# Designing a minibinder against an ankyrin repeat protein

The target is an ankyrin repeat domain-containing protein from Thiolapillus sp.

Target sequence: MNDLKKLFEQAVEGNLPPDFDQWGLKDDWGSSVAHVAAKHGHLPPEFDQWGIMNDEGWTVAHSAAFHGHLPPDFDRWDLKDIAEWSVRDIYDLWKKNADKMKGE

Starting binder sequence: SKKLKEKYKEFLKEAQELKEEILKDYPELKELIKKLNPEQQRFIDIYFEGLLSDLREDAKYSKTPKKGKKKERKQRIEDFVDFLIDLAKSLLQ

Backbone model:
């Protein structure tokens, strides 16, 4: 029996089971296991469910983009969040943060 | 979809409340934000939304012991404010 909290802790740590497939499971705040894994860079290489939306209005791809964890071959740049920001828009915000850290 | 929009509105309200709480304690940041154009202010708001999301996650899933969570939150906010001050200054150049 998998406790939902344990699954989210595993998503944070990168310790989800190898064949895990319940990416859309949500916690009380409406975050999904996929969103947390994306934020922390723990999505598997074959992950393709980029369009799952959380209750904060972001797709999984937006979460990965904002935290700098998009894969090198990512191609869903035109996905929109609830506020109509594209994944590219959010990536650009991350890029500004990364460029600032580099310039300092 | 209607339930998602309601939850999103609640999230935005909470993010705005967090922004107001932080800016009360950091007047330099507040004054810098006032100088930004509307598009730039929307970008700043996205960073506050990201902060709220991170704080929610830390509250539930961080390994930090319960007694240390207040200090963790305070430190994260201080680091965030330092980042935004530098970003706002860069945007105003």
């Amino acid at each position: 029996m998998n406790d939902l909290k344990k699954l989210f802790e595993q998503a944070v740590e990168g310790n989800l089971p190898p064949d895990f497939d319940q990416w859309g499971l949500k916690d009380d705040w409406g975050s999904s296991v996929a969103h947390v894994a994306a934020k922390h860079g723990h999505l598997p290489p074959e992950f393709d469910q980029w369009g799952i939306m959380n209750d904060e209005g972001w797709t999984v791809a937006h979460s990965a983009a904002f935290h700098g964890h998009l894969p090198p071959d990512f191609d869903r740049w035109d996905l929109k969040d609830i506020a109509e920001w594209s994944v590219r828009d959010i990536y650009d915000l991350w890029k500004k943060n990364a460029d600032k850290m580099k310039g300092e | 979809s209607k339930k998602l929009k309601e939850k999103y509105k609640e999230f935005l309200k909470e993010a705005q409340e967090l922004k107001e709480e932080i800016l009360k304690d950091y007047p330099e940041l507040k004054e810098l934000i006032k100088k930004l154009n509307p598009e730039q202010q929307r970008f700043i708001d996205i960073y506050f939304e990201g902060l709220l999301s991170d704080l929610r996650e830390d509250a539930k899933y961080s390994k930090t012991p319960k007694k240390g969570k207040k200090k963790e939150r305070k430190q994260r906010i201080e680091d965030f404010v330092d980042f935004l001050i530098d970003l706002a200054k860069s945007l105003l150049q």

Every structure and binding outcome described here was predicted by computation, not measured.

## Round 1: E57D+L91Y

E57D+L91Y ranked better than the starting design and became the parent sequence. In binder helix 3, Glu57 had packed against the target's Lys39 and His40, with a salt bridge to the first and a hydrogen bond to the second. The shorter Asp57 kept only the salt bridge and sat near the like-charged target Asp27, while binder Ser53 gained hydrogen bonds to Lys39. In helix 4, Tyr91 only grazed target Lys96, as leucine had. The new bonds may have helped, but neither substitution was tested alone.

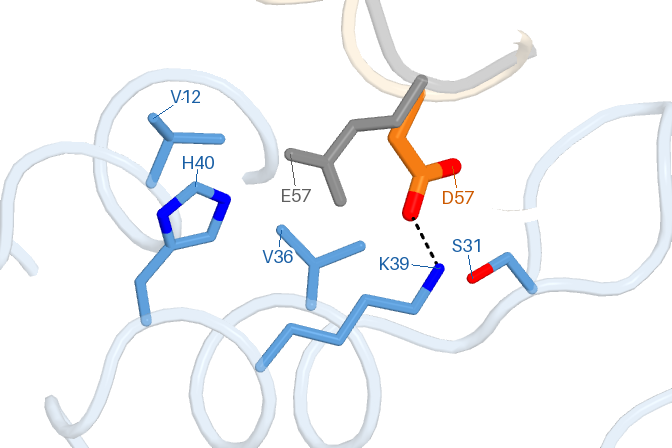
E57D, with the old side chain in gray, the new one in orange, and target Val12, Ser31, Val36, Lys39 and His40 in blue. Dashes in these pictures mark polar contacts in a single prediction; the discussion ignores those that don't recur across predictions.

## Round 2: F11S+R56K

F11S+R56K scored far below the parent sequence and was dropped. Phe11, in binder helix 1, had packed on target Glu56, which serine hardly reached. In helix 3, Lys56 still lay against target Trp29 but lacked arginine's salt bridge to Glu56. Binder Tyr8 and Ser53 also lost hold of that glutamate. Stripping so many partners from one target residue probably outweighed the contacts gained elsewhere.

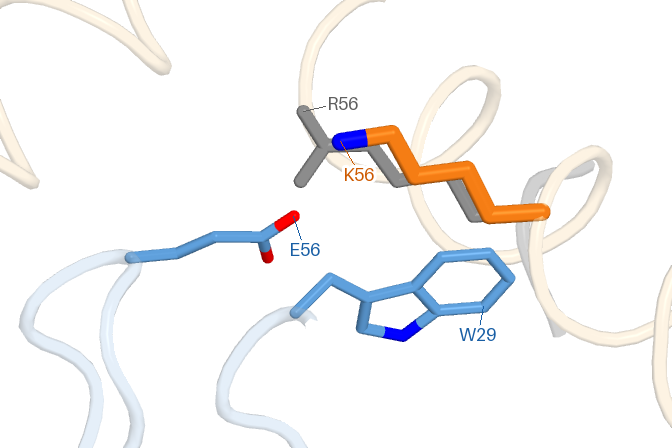
R56K beside target Trp29 and Glu56.

## Round 3: K5Y+R42Y

The K5Y+R42Y pair ranked worse and was not kept. Binder position 5, in helix 1, only brushed target Ile82 with either side chain. In helix 3, Tyr42 preserved arginine's packing on target Trp85 and added a hydrogen bond to it, while a backbone hydrogen bond between binder Ser53 and target Lys39 disappeared. These small shifts did not clearly explain the decline.

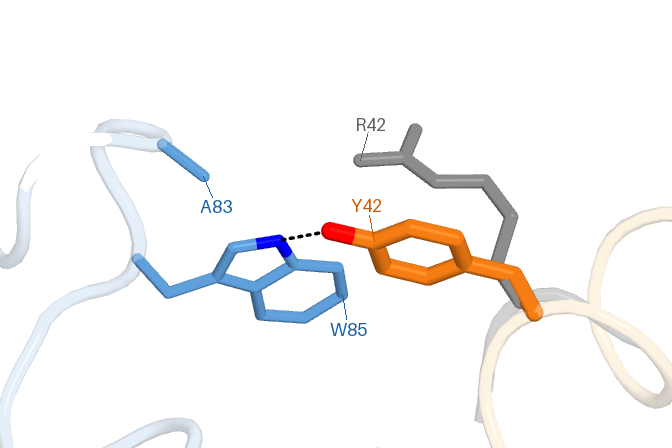
R42Y with target Ala83 and Trp85.

## Round 4: G50A

G50A was predicted to be advantageous and joined the parent sequence. Gly50, in binder helix 3, had scarcely met target Phe66, whereas alanine's methyl group packed against the ring. Binder Ile46 also gained packing on target Ile90, although the Ser53 backbone bond to Lys39 was lost. Alanine likely filled a small hydrophobic gap, and it also favors a helix more than glycine does.

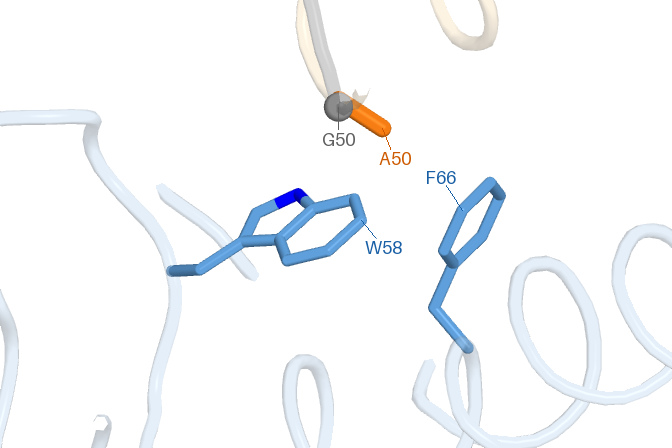
G50A next to target Trp58 and Phe66.

## Round 5: L51Y

L51Y scored below the parent sequence and was set aside. Neither leucine nor tyrosine at this helix 3 position made lasting contact with the target, and binder Lys60 even gained a salt bridge to target Asp28. The contacts offered no explanation, though the larger ring may have fitted the binder's own fold less well.

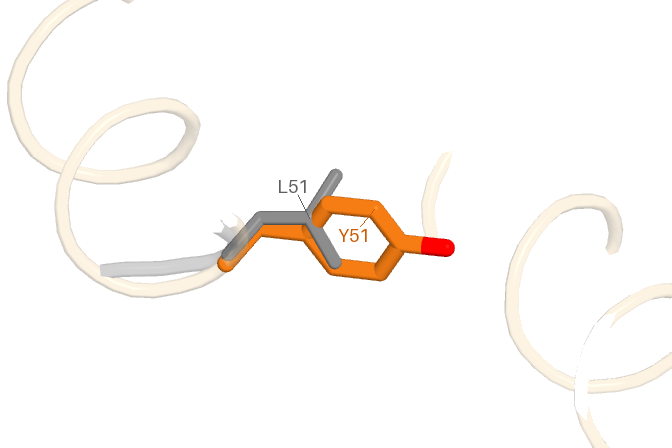
L51Y, with no target residue close enough to be drawn.

## Round 6: Y47M

Y47M was predicted to bind more weakly, so tyrosine stayed. From binder helix 3, Tyr47 had packed on target Phe66 and Leu93 and hydrogen-bonded to the Leu93 backbone. Methionine retained only Phe66, and neighboring Ile46 lost its packing on target Ile90 and Leu93. New helix 4 contacts with target Lys100 and Met101 apparently could not replace a ring that supplied both hydrophobic surface and a hydroxyl.

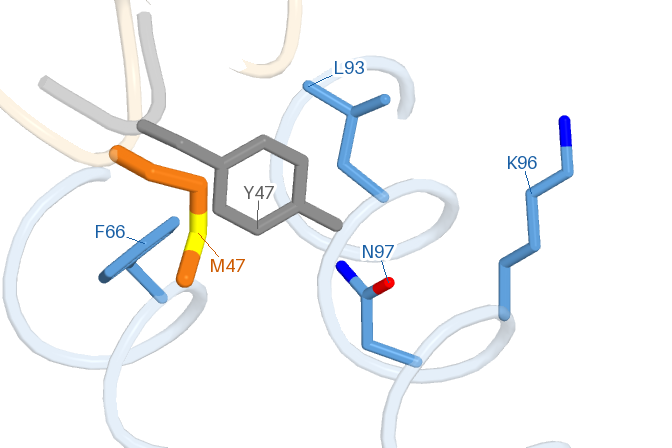
Y47M among target Phe66, Leu93, Lys96 and Asn97.

## Round 7: Y8S+F11L

Y8S+F11L ranked far worse and was discarded. Both aromatic residues, in binder helix 1, had packed on target Glu56. Ser8 traded that packing for a hydrogen bond to the glutamate's backbone and still touched target Ile82, while Leu11 packed on target Asp55 and Glu56. In helix 3, however, Ser53 lost its bonds to target Lys39 and Glu56, and Arg56 lost its salt bridge. The rings may together have held the target's glutamate in place for those partners.

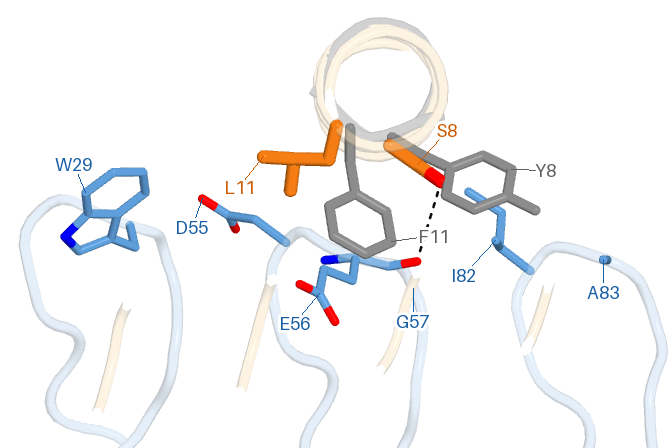
Y8S and F11L with target Trp29, Asp55, Glu56, Gly57, Ile82 and Ala83.

## Round 8: D86N

D86N was predicted to be tolerated but brought no gain, so the parent sequence stood. Asp86, in binder helix 4, had packed and formed a salt bridge with target Lys100, which neutral asparagine barely reached. The charge pair seemed to contribute little, as is common for ion pairs exposed to water.

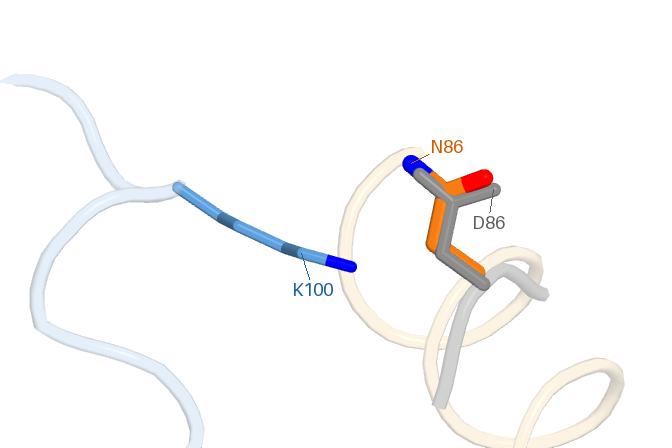
D86N opposite target Lys100.

## Round 9: S90Q

S90Q ranked about level with the parent sequence and was not adopted. Ser90, in binder helix 4, had no persistent target contact, and the longer glutamine reached far enough to pack on target Lys100. Touching this flexible lysine appeared to be worth little.

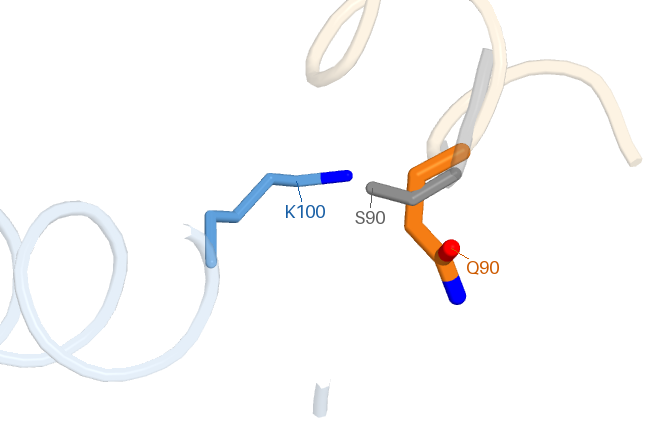
S90Q and target Lys100.

## Round 10: Y61L

Y61L was predicted to be damaging and was rejected. Tyr61, in binder helix 3, had packed on target Lys5, Phe8, Glu9 and Asp27 and hydrogen-bonded to Asp27. Leucine kept only Phe8. This partly polar patch probably suited a broad ring with a hydroxyl better than a smaller, purely hydrophobic side chain.

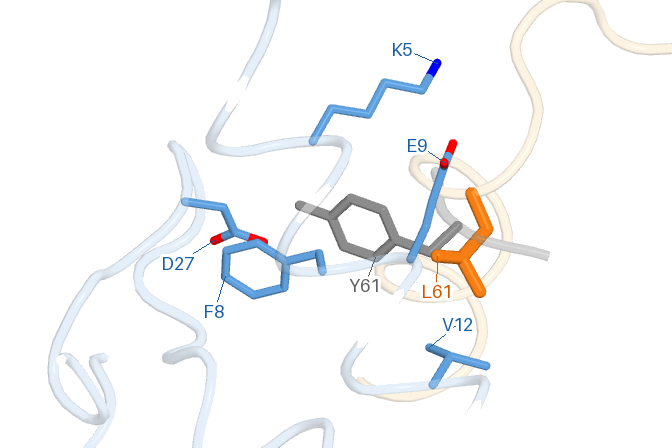
Y61L with target Lys5, Phe8, Glu9, Val12 and Asp27.

## Round 11: D57T

D57T scored about the same as the parent sequence, which kept its aspartate. Threonine replaced this helix 3 residue's salt bridge to target Lys39 with a hydrogen bond, packed on target Val36 and removed the like-charge pairing with target Asp27. Gains and losses may have cancelled, suggesting that a negative charge was optional here.

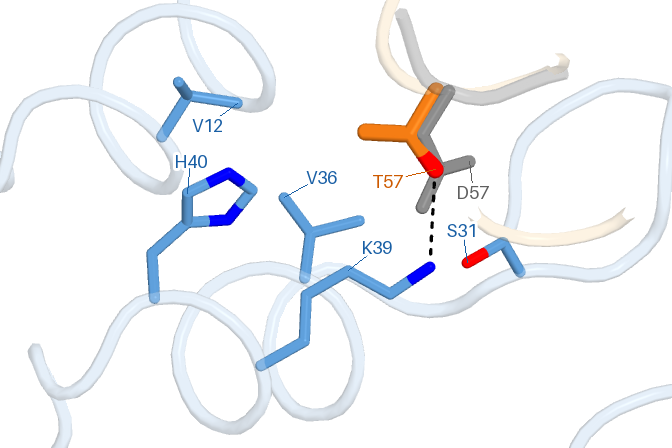
D57T amid target Val12, Ser31, Val36, Lys39 and His40.

## Round 12: Y47L

Y47L was predicted to bind much more weakly and was dropped. Like methionine, leucine touched target Phe66 but lost both the packing and the hydrogen bond to Leu93. Binder Ile46 again came away from target Ile90 and Leu93, and this time binder Phe43 also left target Trp85. Despite new contacts with target Lys96, Asn97 and Met101, the short, branched side chain seemed to unsettle the hydrophobic patch more widely.

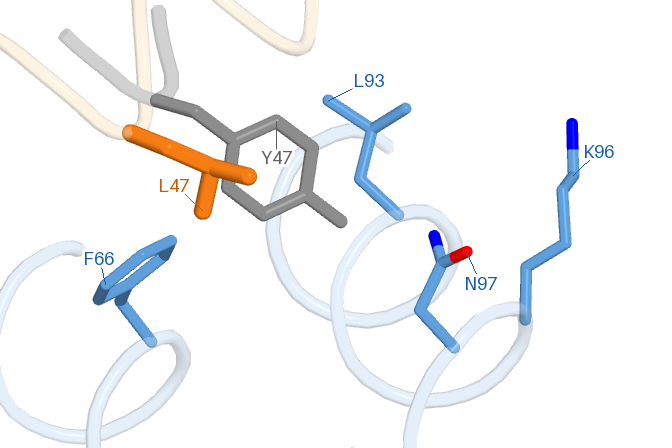
Y47L with target Phe66, Leu93, Lys96 and Asn97.

## Round 13: R56L

R56L scored far below the parent sequence and went no further. Binder Arg56 had lain against target Trp29 while forming a salt bridge with target Glu56, but leucine made no stable target contact. The Ser53 bond to target Lys39 and the Ile46 packing on target Ile90 vanished too. Arginine's length and flat, charged tip probably let it serve an aromatic ring and an acid at once.

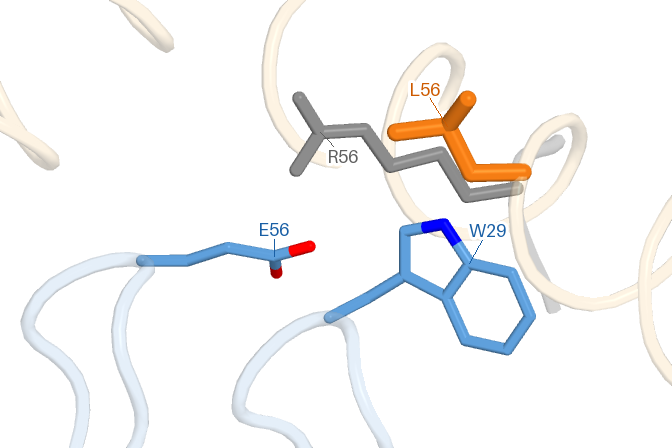
R56L near target Trp29 and Glu56.

## Round 14: Y47M+S90Q

Y47M+S90Q ranked worse, leaving the parent sequence unchanged. Binder Gln90 again packed on target Lys100, while Met47 held only target Phe66 and both it and Ile46 lost Leu93. Since S90Q alone had been neutral and Y47M alone had ranked worse, the missing tyrosine was the likely cause.

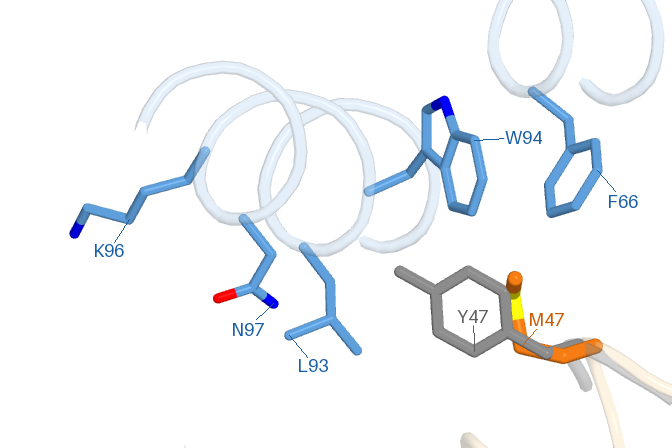
Y47M with target Phe66, Leu93, Trp94, Lys96 and Asn97.

## Round 15: R42A+Y47M

R42A+Y47M was predicted to be damaging and was not retained. Binder Ala42 gave up most of arginine's contact with target Trp85, and Met47 and Ile46 once more lost target Leu93. Y47M alone had produced a similar decline, so this round showed no clear extra cost from shortening position 42.

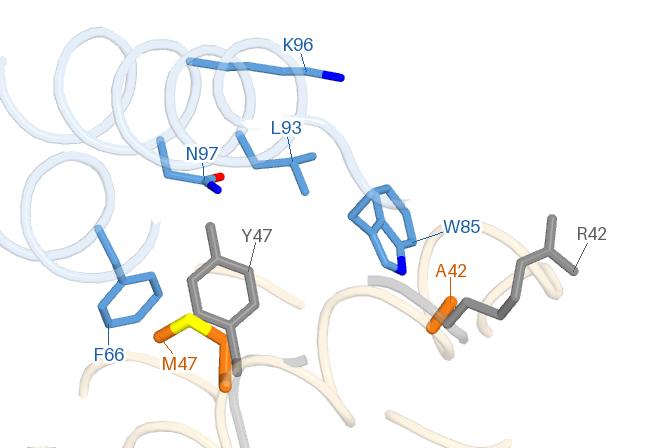
R42A and Y47M with target Phe66, Trp85, Leu93, Lys96 and Asn97.

## Round 16: D86N+L87T

D86N+L87T left the ranking essentially unchanged and was not carried forward. In binder helix 4, Asn86 exchanged aspartate's salt bridge to target Lys100 for a backbone hydrogen bond, and Phe83 stopped packing on that lysine. Leu87 had skimmed target Lys96, while Thr87 skimmed Lys100. This edge of the interface again appeared forgiving.

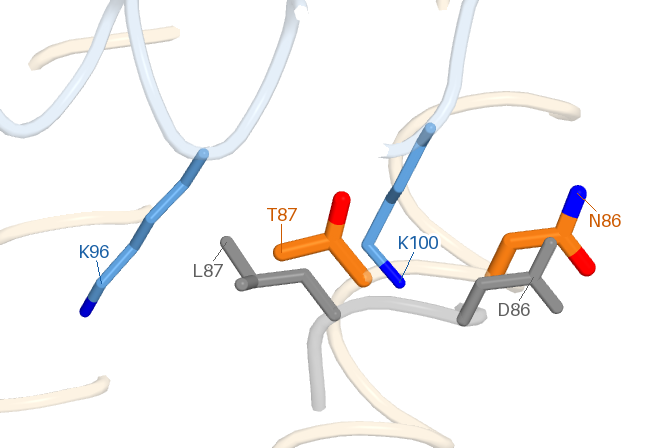
D86N and L87T beside target Lys96 and Lys100.

## Round 17: F11T+D54E

F11T+D54E ranked far worse than the parent sequence and was discarded. Binder Thr11 still packed on target Glu56, although Ser53 lost its hydrogen bond to that residue. In helix 3, Asp54 had formed a salt bridge with target Lys39 and a hydrogen bond with target His67. Glutamate lost both despite carrying the same charge. Its extra length may have misplaced the carboxylate, but F11T could also have contributed.

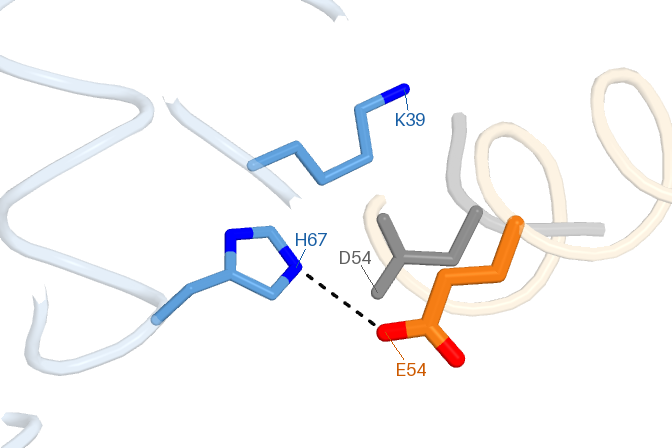
D54E with target Lys39 and His67.

## Round 18: R56E

R56E scored below the parent sequence and was not kept. The binder's new glutamate lost the packing on target Trp29 and faced target Glu56 with a like charge where there had been a salt bridge. Losing both of arginine's interactions plausibly accounted for the drop, though the contacts did not explain why it was milder than with leucine.

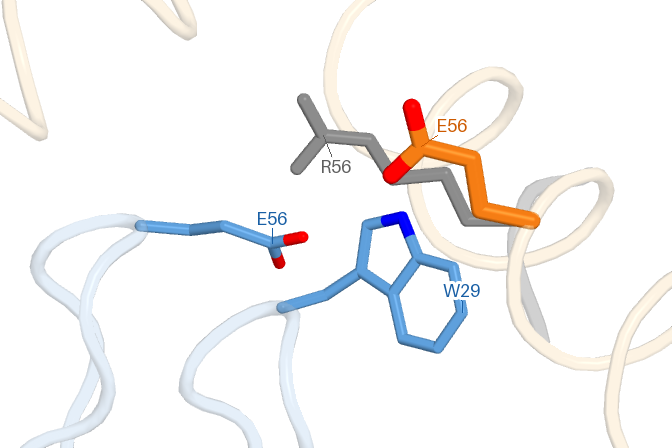
R56E alongside target Trp29 and Glu56.

## The final design

The best design came from round 4 and carried G50A, E57D and L91Y. It ranked far better than the starting design, and its interface was predicted with confidence.

Final binder sequence: SKKLKEKYKEFLKEAQELKEEILKDYPELKELIKKLNPEQQRFIDIYFEALLSDLRDDAKYSKTPKKGKKKERKQRIEDFVDFLIDLAKSYLQ

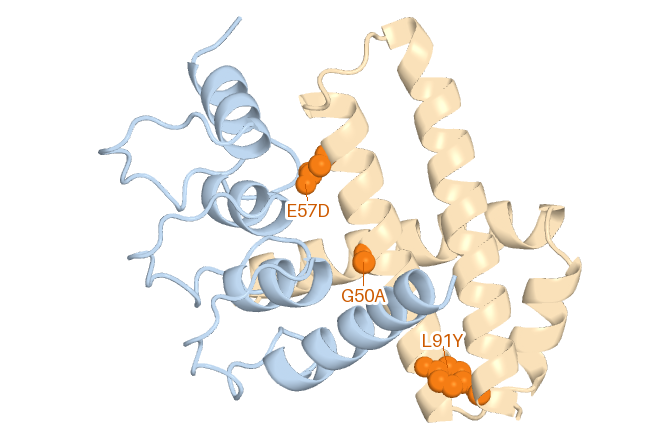
The whole final complex, with the target in pale blue, the binder in pale orange and the side chains that differ from the start as orange spheres.

## What this target wants from a binder

The predictions favor an interface carried mainly by binder helix 3. Tyr47 should cover target Phe66 and Leu93 and bond to the Leu93 backbone, with Phe43 and Ile46 packing nearby around target Trp85, Ile90 and Leu93. Alanine is preferred to glycine at position 50, against Phe66. Further along, the models favor Arg56 between target Trp29 and Glu56, and Tyr61 against target Phe8 and Asp27.

Around target Lys39, the favored design uses short polar side chains: Ser53, Asp54, and aspartate or threonine at position 57. Helix 1 contributes Tyr8 and Phe11 against target Glu56. Those two rings and Asp54 look worth keeping, although they were only changed in paired substitutions.

The predictions argue against aliphatic replacements for Tyr47 or Tyr61, giving up Arg56, or putting tyrosine at position 51. Helix 4 positions 86, 87 and 90 accepted the polar substitutions tried, but adjusting their contacts with target Lys100 brought no predicted gain in binding.